# Shaping a minibinder against a MarR family protein

This site asks a binder to cover aromatic and aliphatic side chains spread over several helices while accommodating the charged residues around them. Burying nonpolar surface is favorable, but burying a charge without a partner is costly. The target is a MarR family protein from Anaerosporobacter, and the binder is a three-helix protein of 71 residues.

Target sequence: MGEVEISYGQELIEVISKLHGMKRRSKGFGELSQMEGMILFYLDHNLSEENTLGIKVSLITKDLDIPKPTTSKVLNSLEEKGYILRKIDRSDRRVTYISVTEEGYAYIKKIRDIRDQYVIDLMSKLGEHDAKELIRIIDKLYLIVTGEQV

Starting binder: SRRRAARALLIITIMVLLRFIAPRVRRKGPGSPAAKRFRRLYYAFEASVGDESDDELEEIFDELIELFDEL

Co-folded model of the target and the binder:
């Protein structure tokens, strides 16, 4: 038990270390800055049929713990790029609501499709048997870590 | 291809970490510093998949490990 687990643990650490060994620092260079992307994906996750006006700017600032001036600057940039819309509350002009445009949703879908393709490609190269085993093992680890098993 | 496979593995690892960390963060409450940090990392991860470089994904991984250790 202990000897086998130590051996597998050491092998896993070595594999992970190889994946990390070629780290290089660069600034974010995608179509959006990290903060722009963070807020856009937050909006997608938190918009629903129940908040038809959109998400309050104050809620974005609070939920993500981002300074107000930074939030405002990022929202201006996303609006200029055509990814979000602003609506001022008619009853309280200090309240602004944010929603995502069709172009914003298309961008989000594009990024999610890229993620899915990376995963699908790797699982395909792994092969059906090993991919199914990986999923089974991850599910088992999830139950162990979360304590949800009886 | 080796680079693409390595990126896919990093993405999967982050997805697994996020799933494992979420229950512990939930216990702290939605307004807690941990919950706010977790949301920032989650949405930054989703956005960073579109980057040409792995740098932000690797930084998110490191920050997730830090968050996990604090919980």
């Amino acid at each position: 038990m202990g000897e086998v687990e130590i051996s597998y643990g050491q092998e896993l650490i070595e594999v992970i270390s190889k994946l990390h060994g070629m780290k290089r620092r660069s600034k974010g260079f995608g179509e959006l800055s990290q903060m722009e992307g963070m807020i856009l994906f937050y909006l997608d996750h938190n918009l629903s049929e129940e908040n038809t006006l959109g998400i309050k700017v104050s809620l974005i600032t609070k939920d993500l713990d981002i300074p107000k001036p930074t939030t405002s600057k990022v929202l201006n940039s996303l609006e200029e790029k055509g990814y979000i819309l602003r609506k001022i509350d008619r009853s309280d002009r200090r309240v602004t609501y944010i929603s995502v445009t069709e172009e914003g949703y298309a961008y989000i879908k594009k990024i999610r499709d890229i993620r899915d393709q990376y995963v699908i490609d790797l699982m395909s190269k792994l092969g059906e048997h090993d991919a199914k085993e990986l999923i089974r093992i991850i599910d088992k680890l999830y139950l162990i870590v979360t304590g949800e098993q009886v | 291809s080796r680079r693409r496979a390595a990126r896919a593995l990093l993405i999967i690892t982050i997805m697994v970490l996020l799933r494992f960390i979420a229950p512990r963060v939930r216990r702290k409450g939605p307004g807690s510093p941990a919950a706010k940090r977790f949301r920032r990392l989650y949405y930054a991860f989703e956005a960073s998949v579109g980057d040409e470089s792995d740098d932000e994904l690797e930084e998110i991984f490191d920050e997730l490990i830090e968050l996990f250790d604090e919980l």

All structures and binding effects described here are computed, not measured. Each variant is compared with the parent sequence, meaning the best design up to that point, and substitutions are always in the binder.

## Helix 1 and the loop after helix 2

Q: What does methionine 15 to valine do?

A: Predicted affinity decreases, and the parent sequence stays. Met15 only grazes target Arg115 and Val119, and the variant cannot be placed reliably, so contacts do not explain the loss. One possibility is that beta-branched valine suits the helix less well.

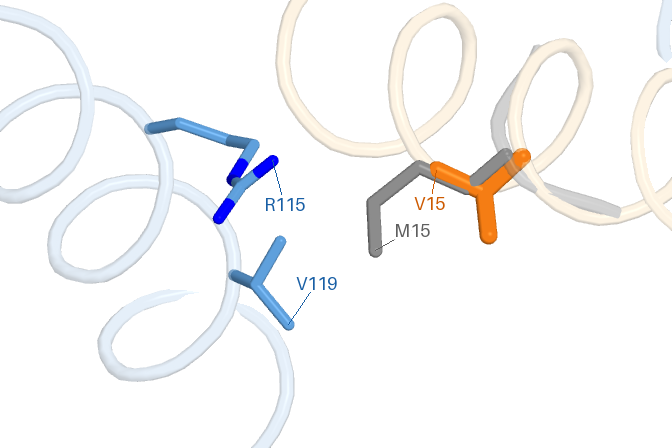
Methionine 15 to valine, with the old side chain gray, the new one orange, and target Arg115 and Val119 blue. Dashes in these pictures mark polar contacts in a single prediction; the discussion ignores those that don't recur across predictions.

Q: How does alanine 5 to aspartate fare?

A: Predicted affinity increases, and this variant becomes the parent sequence. Ala5 hardly reaches target Leu122, whereas Asp5 rests against it and forms a salt bridge with target Lys125. Pairing charges at the rim of a nonpolar patch probably accounts for the gain.

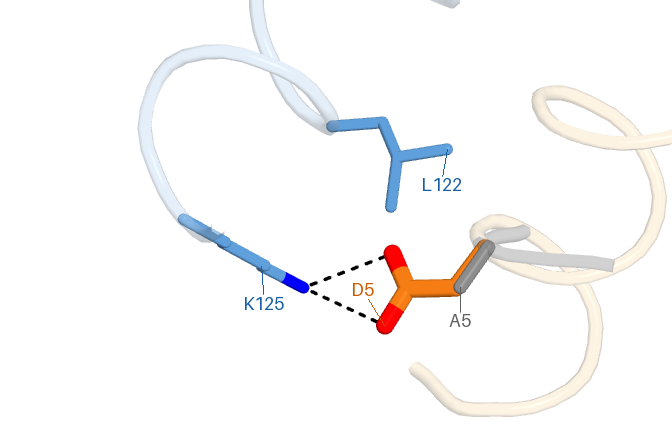
Alanine 5 to aspartate, beside target Leu122 and Lys125.

Q: What follows from aspartate 51 to tyrosine, in the loop?

A: The modelled interaction gets stronger, and Tyr51 is carried forward. A hydrogen bond to the backbone of target Gly28 gives way to packing against target Gln34, which may suit a broad ring. Elsewhere, binder Ile11 gains contact with target Arg115, while binder Arg7 loses its hydrogen bond to target Tyr118 and binder Asp55 leaves target Arg24.

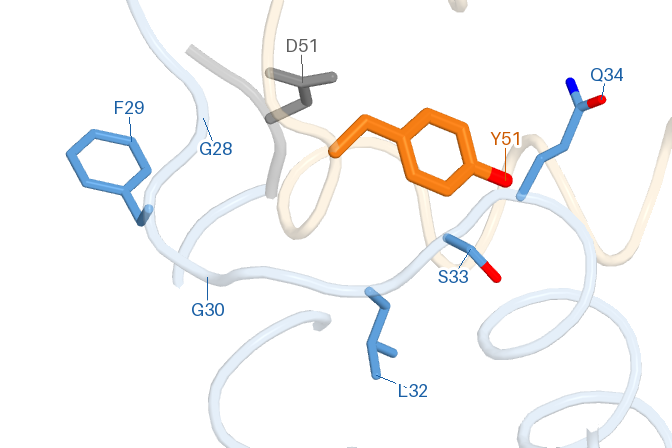
Aspartate 51 to tyrosine, with target Gly28, Leu32, Ser33 and Gln34.

Q: Does arginine 7 to lysine matter?

A: Predicted affinity is essentially unchanged, so the parent sequence stands. Both side chains lie against target Tyr118, suggesting that either long, positively charged residue serves.

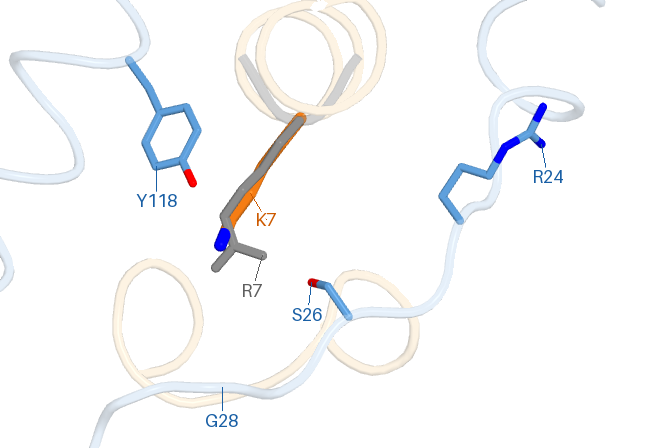
Arginine 7 to lysine, with target Arg24, Ser26, Gly28 and Tyr118.

## Helix 2 and its neighboring helices

Q: What is the effect of tyrosine 43 to phenylalanine?

A: The modelled interaction holds steady, and the variant is not adopted. The ring still meets target Met38, Phe41, Tyr42 and His45, but loses target Leu64 and the hydrogen bond to target Asn46. The hydroxyl seems dispensable, although new hydrogen bonds from binder Ser48 and Tyr51 may compensate.

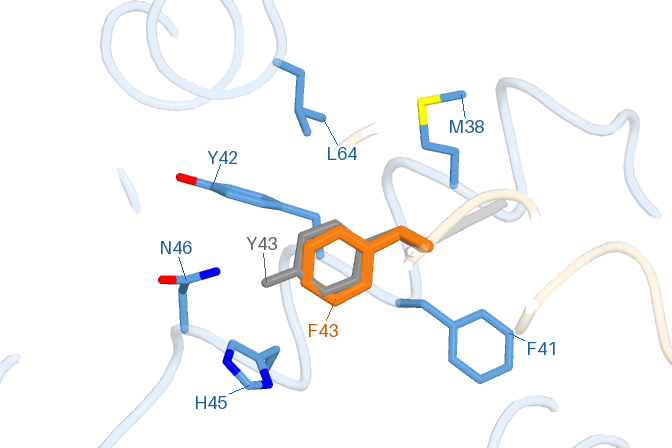
Tyrosine 43 to phenylalanine, among target Met38, Phe41, Tyr42, His45, Asn46 and Leu64.

Q: How do serine 1 to glutamine, proline 23 to threonine, arginine 40 to lysine and alanine 47 to leucine act together?

A: They are predicted to diminish binding and are dropped. Position 1 loses its hydrogen bond to target Lys125, and position 40 trades a salt bridge with target Asp65 for a backbone hydrogen bond. Thr23 adds contact with target Thr146, and Leu47 with target Leu32 and Gln34. The polar losses may outweigh the added packing, but no substitution is isolated.

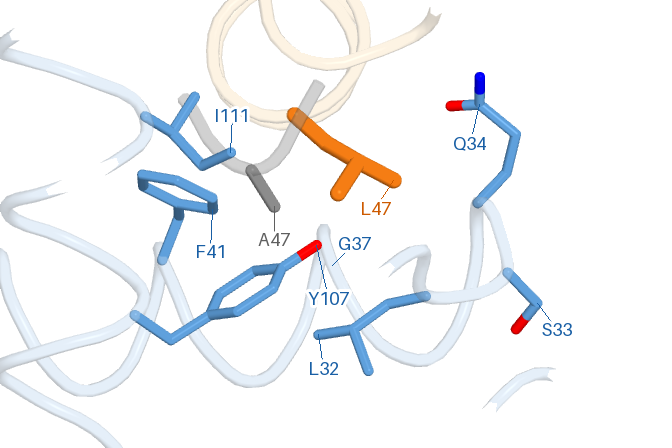
Alanine 47 to leucine, with target Leu32, Gln34, Gly37 and Phe41.

Q: What about arginine 24 to leucine, in helix 1?

A: Predicted binding stays level, and the binder keeps its arginine. That side chain merely brushes target Val145, and leucine makes no lasting contact, so little appears to be at stake.

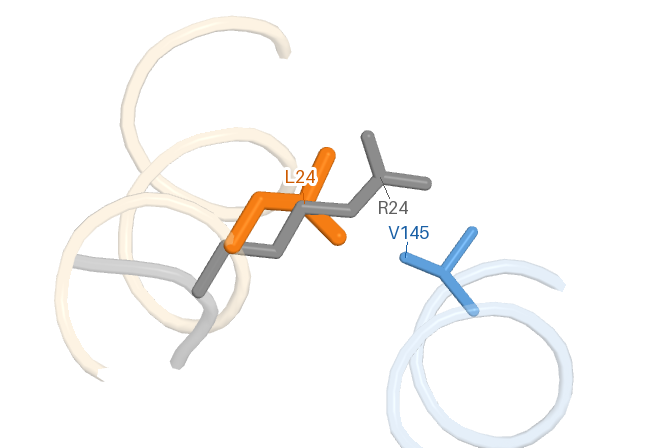
Arginine 24 to leucine, near target Val145.

Q: What happens with valine 49 to phenylalanine?

A: Predicted affinity is about the same, and Val49 stays. The ring keeps valine's contacts with target Phe29, Ile114 and Arg115 and adds target Tyr118. Meanwhile binder Ile11 shifts from that tyrosine to target Val119, so the extra bulk may simply redistribute packing.

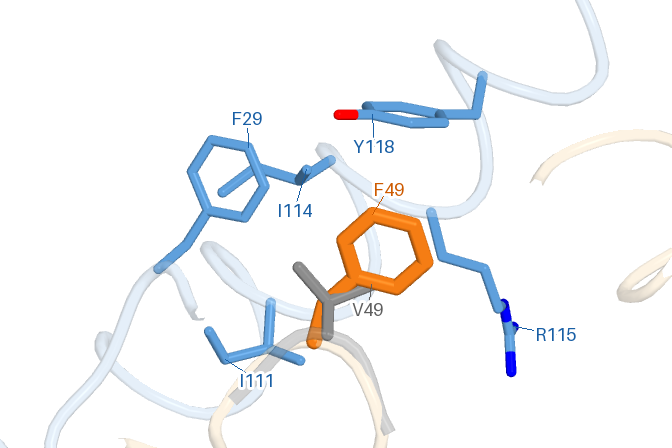
Valine 49 to phenylalanine, with target Phe29, Ile111, Ile114, Arg115 and Tyr118.

Q: How does glutamate 58 to aspartate, in helix 3, compare?

A: The modelled interaction is comparable, leaving the parent sequence in place. Asp58 keeps the salt bridge to target Arg24 and adds one to target Arg25. Such pairs may contribute little when they compete with water.

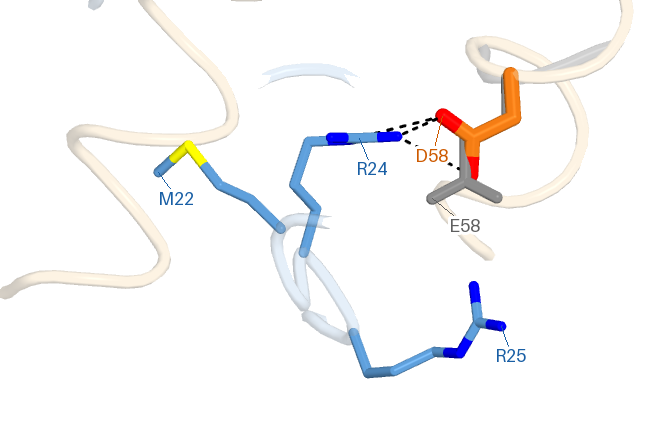
Glutamate 58 to aspartate, with target Met22, Arg24 and Arg25.

## Across the three helices

Q: What comes of combining alanine 6 to arginine, arginine 7 to lysine, tyrosine 43 to phenylalanine and phenylalanine 61 to valine?

A: The combination is predicted to boost binding and becomes the parent sequence. Lys7 and Phe43 preserve their predecessors' packing, while position 6 releases target Met22 and Arg24, and position 61 releases target His20. Binder Ala44 gains target Met38, binder Ser48 hydrogen-bonds to target Gln34, and binder Arg40 swaps its salt bridge with target Asp65 for a backbone hydrogen bond.

Lys7 and Phe43 are each neutral alone, which points to the other substitutions or a joint effect. The contacts do not settle which.

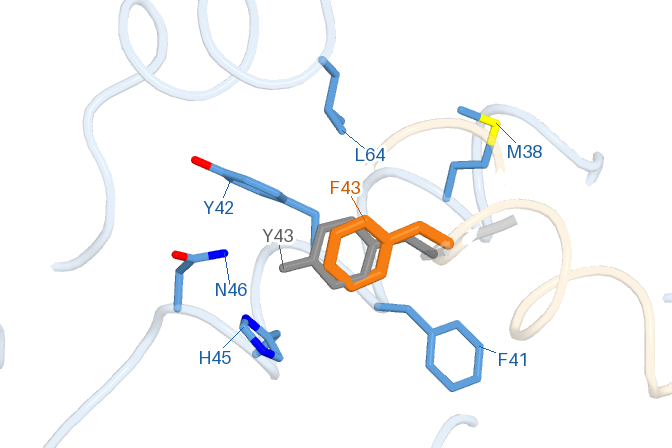
Tyrosine 43 to phenylalanine in the combined variant, with target Met38, Phe41, Tyr42, His45 and Leu64.

Q: What does valine 16 to alanine do?

A: Predicted affinity holds, and the parent sequence is retained. Alanine no longer reaches target Ile138, but binder Phe20 also covers that residue in the parent, perhaps making valine's contact redundant.

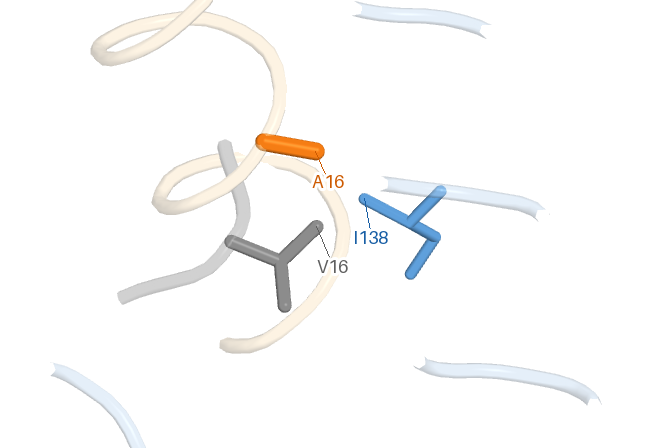
Valine 16 to alanine, beside target Ile138.

Q: And aspartate 55 to asparagine?

A: Modelled binding is much the same, so Asp55 stays. Neither residue holds a steady contact with the target, which probably explains why removing the charge matters little.

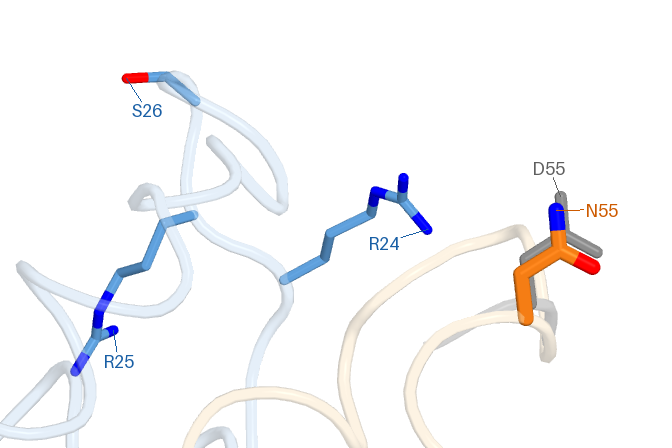
Aspartate 55 to asparagine, with target Arg24, Arg25 and Ser26.

Q: What results from alanine 8 to isoleucine, phenylalanine 20 to threonine, arginine 39 to asparagine and glutamate 58 to tryptophan?

A: Predicted affinity decreases sharply, and the variant is discarded. It yields no trustworthy bound structure, so any explanation is tentative. In the parent sequence, Ala8 sits against target Tyr118 and Leu122, Phe20 covers target Ile138, Leu141, Tyr142 and Val145, and Arg39 bonds to the backbone of target Asp63. Glu58 has no stable partner there. Crowding at position 8 and lost reach at 20 and 39 could all contribute.

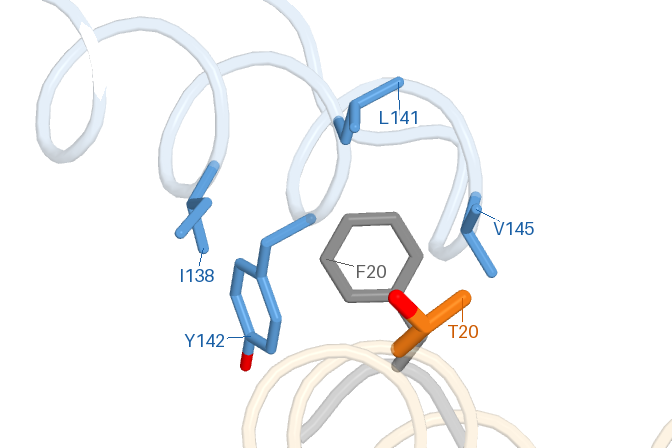
Phenylalanine 20 to threonine, with target Ile138, Leu141, Tyr142 and Val145.

## The helical faces and loop position 53

Q: How does a variant with isoleucine 11 to threonine, leucine 17 to alanine, phenylalanine 20 to methionine and serine 53 to glutamine fare?

A: The modelled interaction gets much weaker, and nothing is kept. Met20 retains target Leu141 and Val145 but loses Ile138 and Tyr142, while Thr11 leaves target Tyr118 for Arg115 and Val119. Gln53 only skims the target, and position 17 has no steady contact either way. Poorer nonpolar coverage is a plausible cause, as is a loosened binder fold.

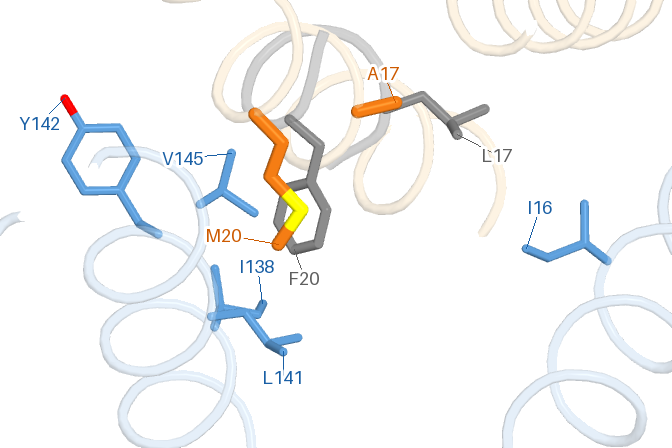
Phenylalanine 20 to methionine and leucine 17 to alanine, with target Ile16, Ile138, Leu141, Tyr142 and Val145.

Q: What about arginine 6 to lysine, leucine 10 to alanine, serine 53 to arginine and aspartate 62 to glutamate?

A: This set is predicted to diminish binding greatly and is set aside. Lys6 gains target Met22 and Glu62 gains target His20, while positions 10 and 53 have little or no contact before or after. These contacts do not explain the drop. However, binder Ala44, Ser48 and Val49 lose target Met38, Gln34 and Ile111 respectively, hinting that helix 2 sits less well.

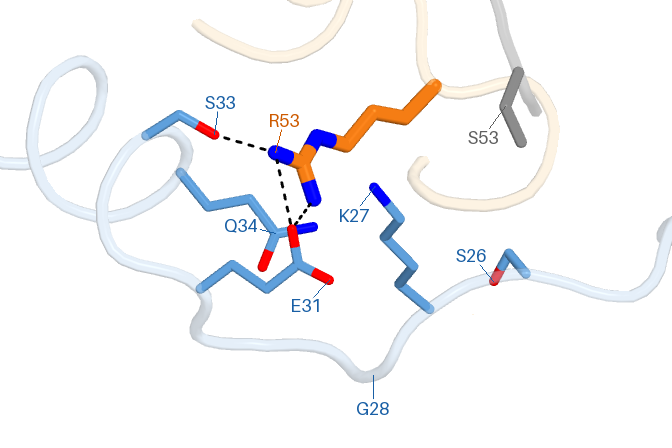
Serine 53 to arginine, with target Ser26, Lys27, Gly28 and Glu31.

Q: What is the effect of arginine 40 to tryptophan, phenylalanine 43 to glutamine, glutamate 52 to tyrosine and serine 53 to leucine?

A: A large decrease in predicted affinity leaves the parent sequence standing. Gln43 keeps target Tyr42 but loses Met38, Phe41, His45 and Leu64. Trp40 lacks the bond to the backbone of target Asp65, and binder Arg39 releases target Asp63. Leu53 gains target Lys27 and Phe29, while position 52 remains peripheral. Losing the ring at 43 is a likely contributor, though it is not tested alone.

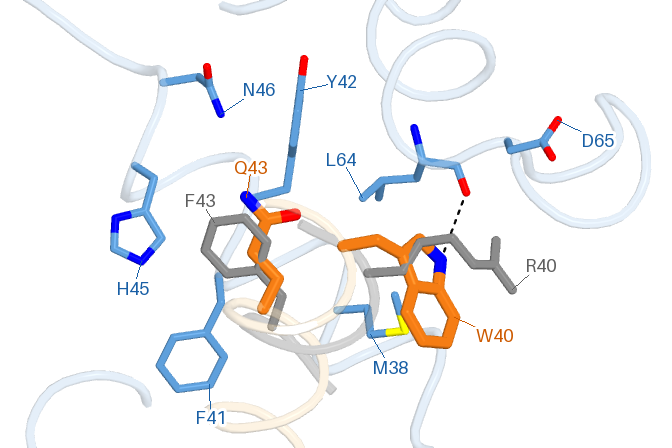
Phenylalanine 43 to glutamine and arginine 40 to tryptophan, with target Met38, Phe41, Tyr42, His45, Leu64 and Asp65.

Q: What follows from arginine 19 to isoleucine, lysine 36 to arginine, serine 53 to glycine and glutamate 56 to aspartate?

A: The modelled interaction gets far weaker, and the variant is rejected. Ile19 still meets target Tyr142 but cannot form arginine's salt bridge with target Asp139. Arg36 adds target Asp63 to its contact with Asp65, and positions 53 and 56 remain marginal. The lost charge pair or a more flexible glycine loop might be responsible.

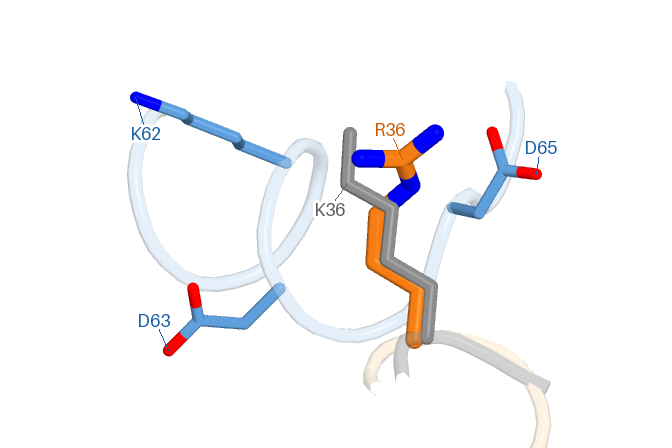
Lysine 36 to arginine, with target Lys62, Asp63 and Asp65.

## The whole interface

The best design carries Asp5, Arg6, Lys7, Phe43, Tyr51 and Val61, and its predicted binding is far stronger than that of the starting binder.

Best binder: SRRRDRKALLIITIMVLLRFIAPRVRRKGPGSPAAKRFRRLYFAFEASVGYESDDELEEIVDELIELFDEL

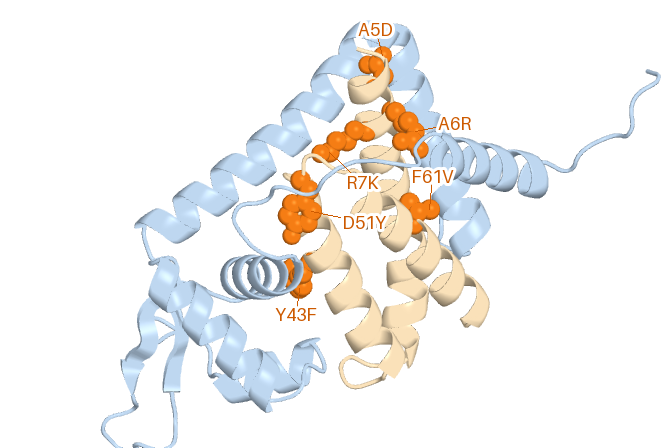
The final complex, with the target pale blue, the binder pale orange and side chains that differ from the start as orange spheres.

On helix 1, the predictions favor an acidic residue at 5, paired with target Lys125. The best model places nonpolar Ala8, Ile11 and Ile12 against target Tyr118, Val119 and Leu122, aromatic Phe20 on the patch around target Leu141, and basic Arg19 opposite target Asp139.

On helix 2, they favor phenylalanine or tyrosine at 43, against the cluster around target Phe41, with Arg39 and Arg40 donating hydrogen bonds to the target backbone from Asp63 to Asp65. In the loop, tyrosine is preferred to aspartate at 51, beside target Gln34. Only the gains at 5 and 51 are traced to single substitutions.

The predictions argue against valine at 15. Less certainly, because the evidence comes from combined substitutions, they also disfavor removing the rings at 20 and 43, shortening Leu10 or Leu17, and replacing Arg19, Arg40 or Ser53. An added contact, such as a ring at 49 or another salt bridge at 58, is not by itself enough to raise predicted affinity.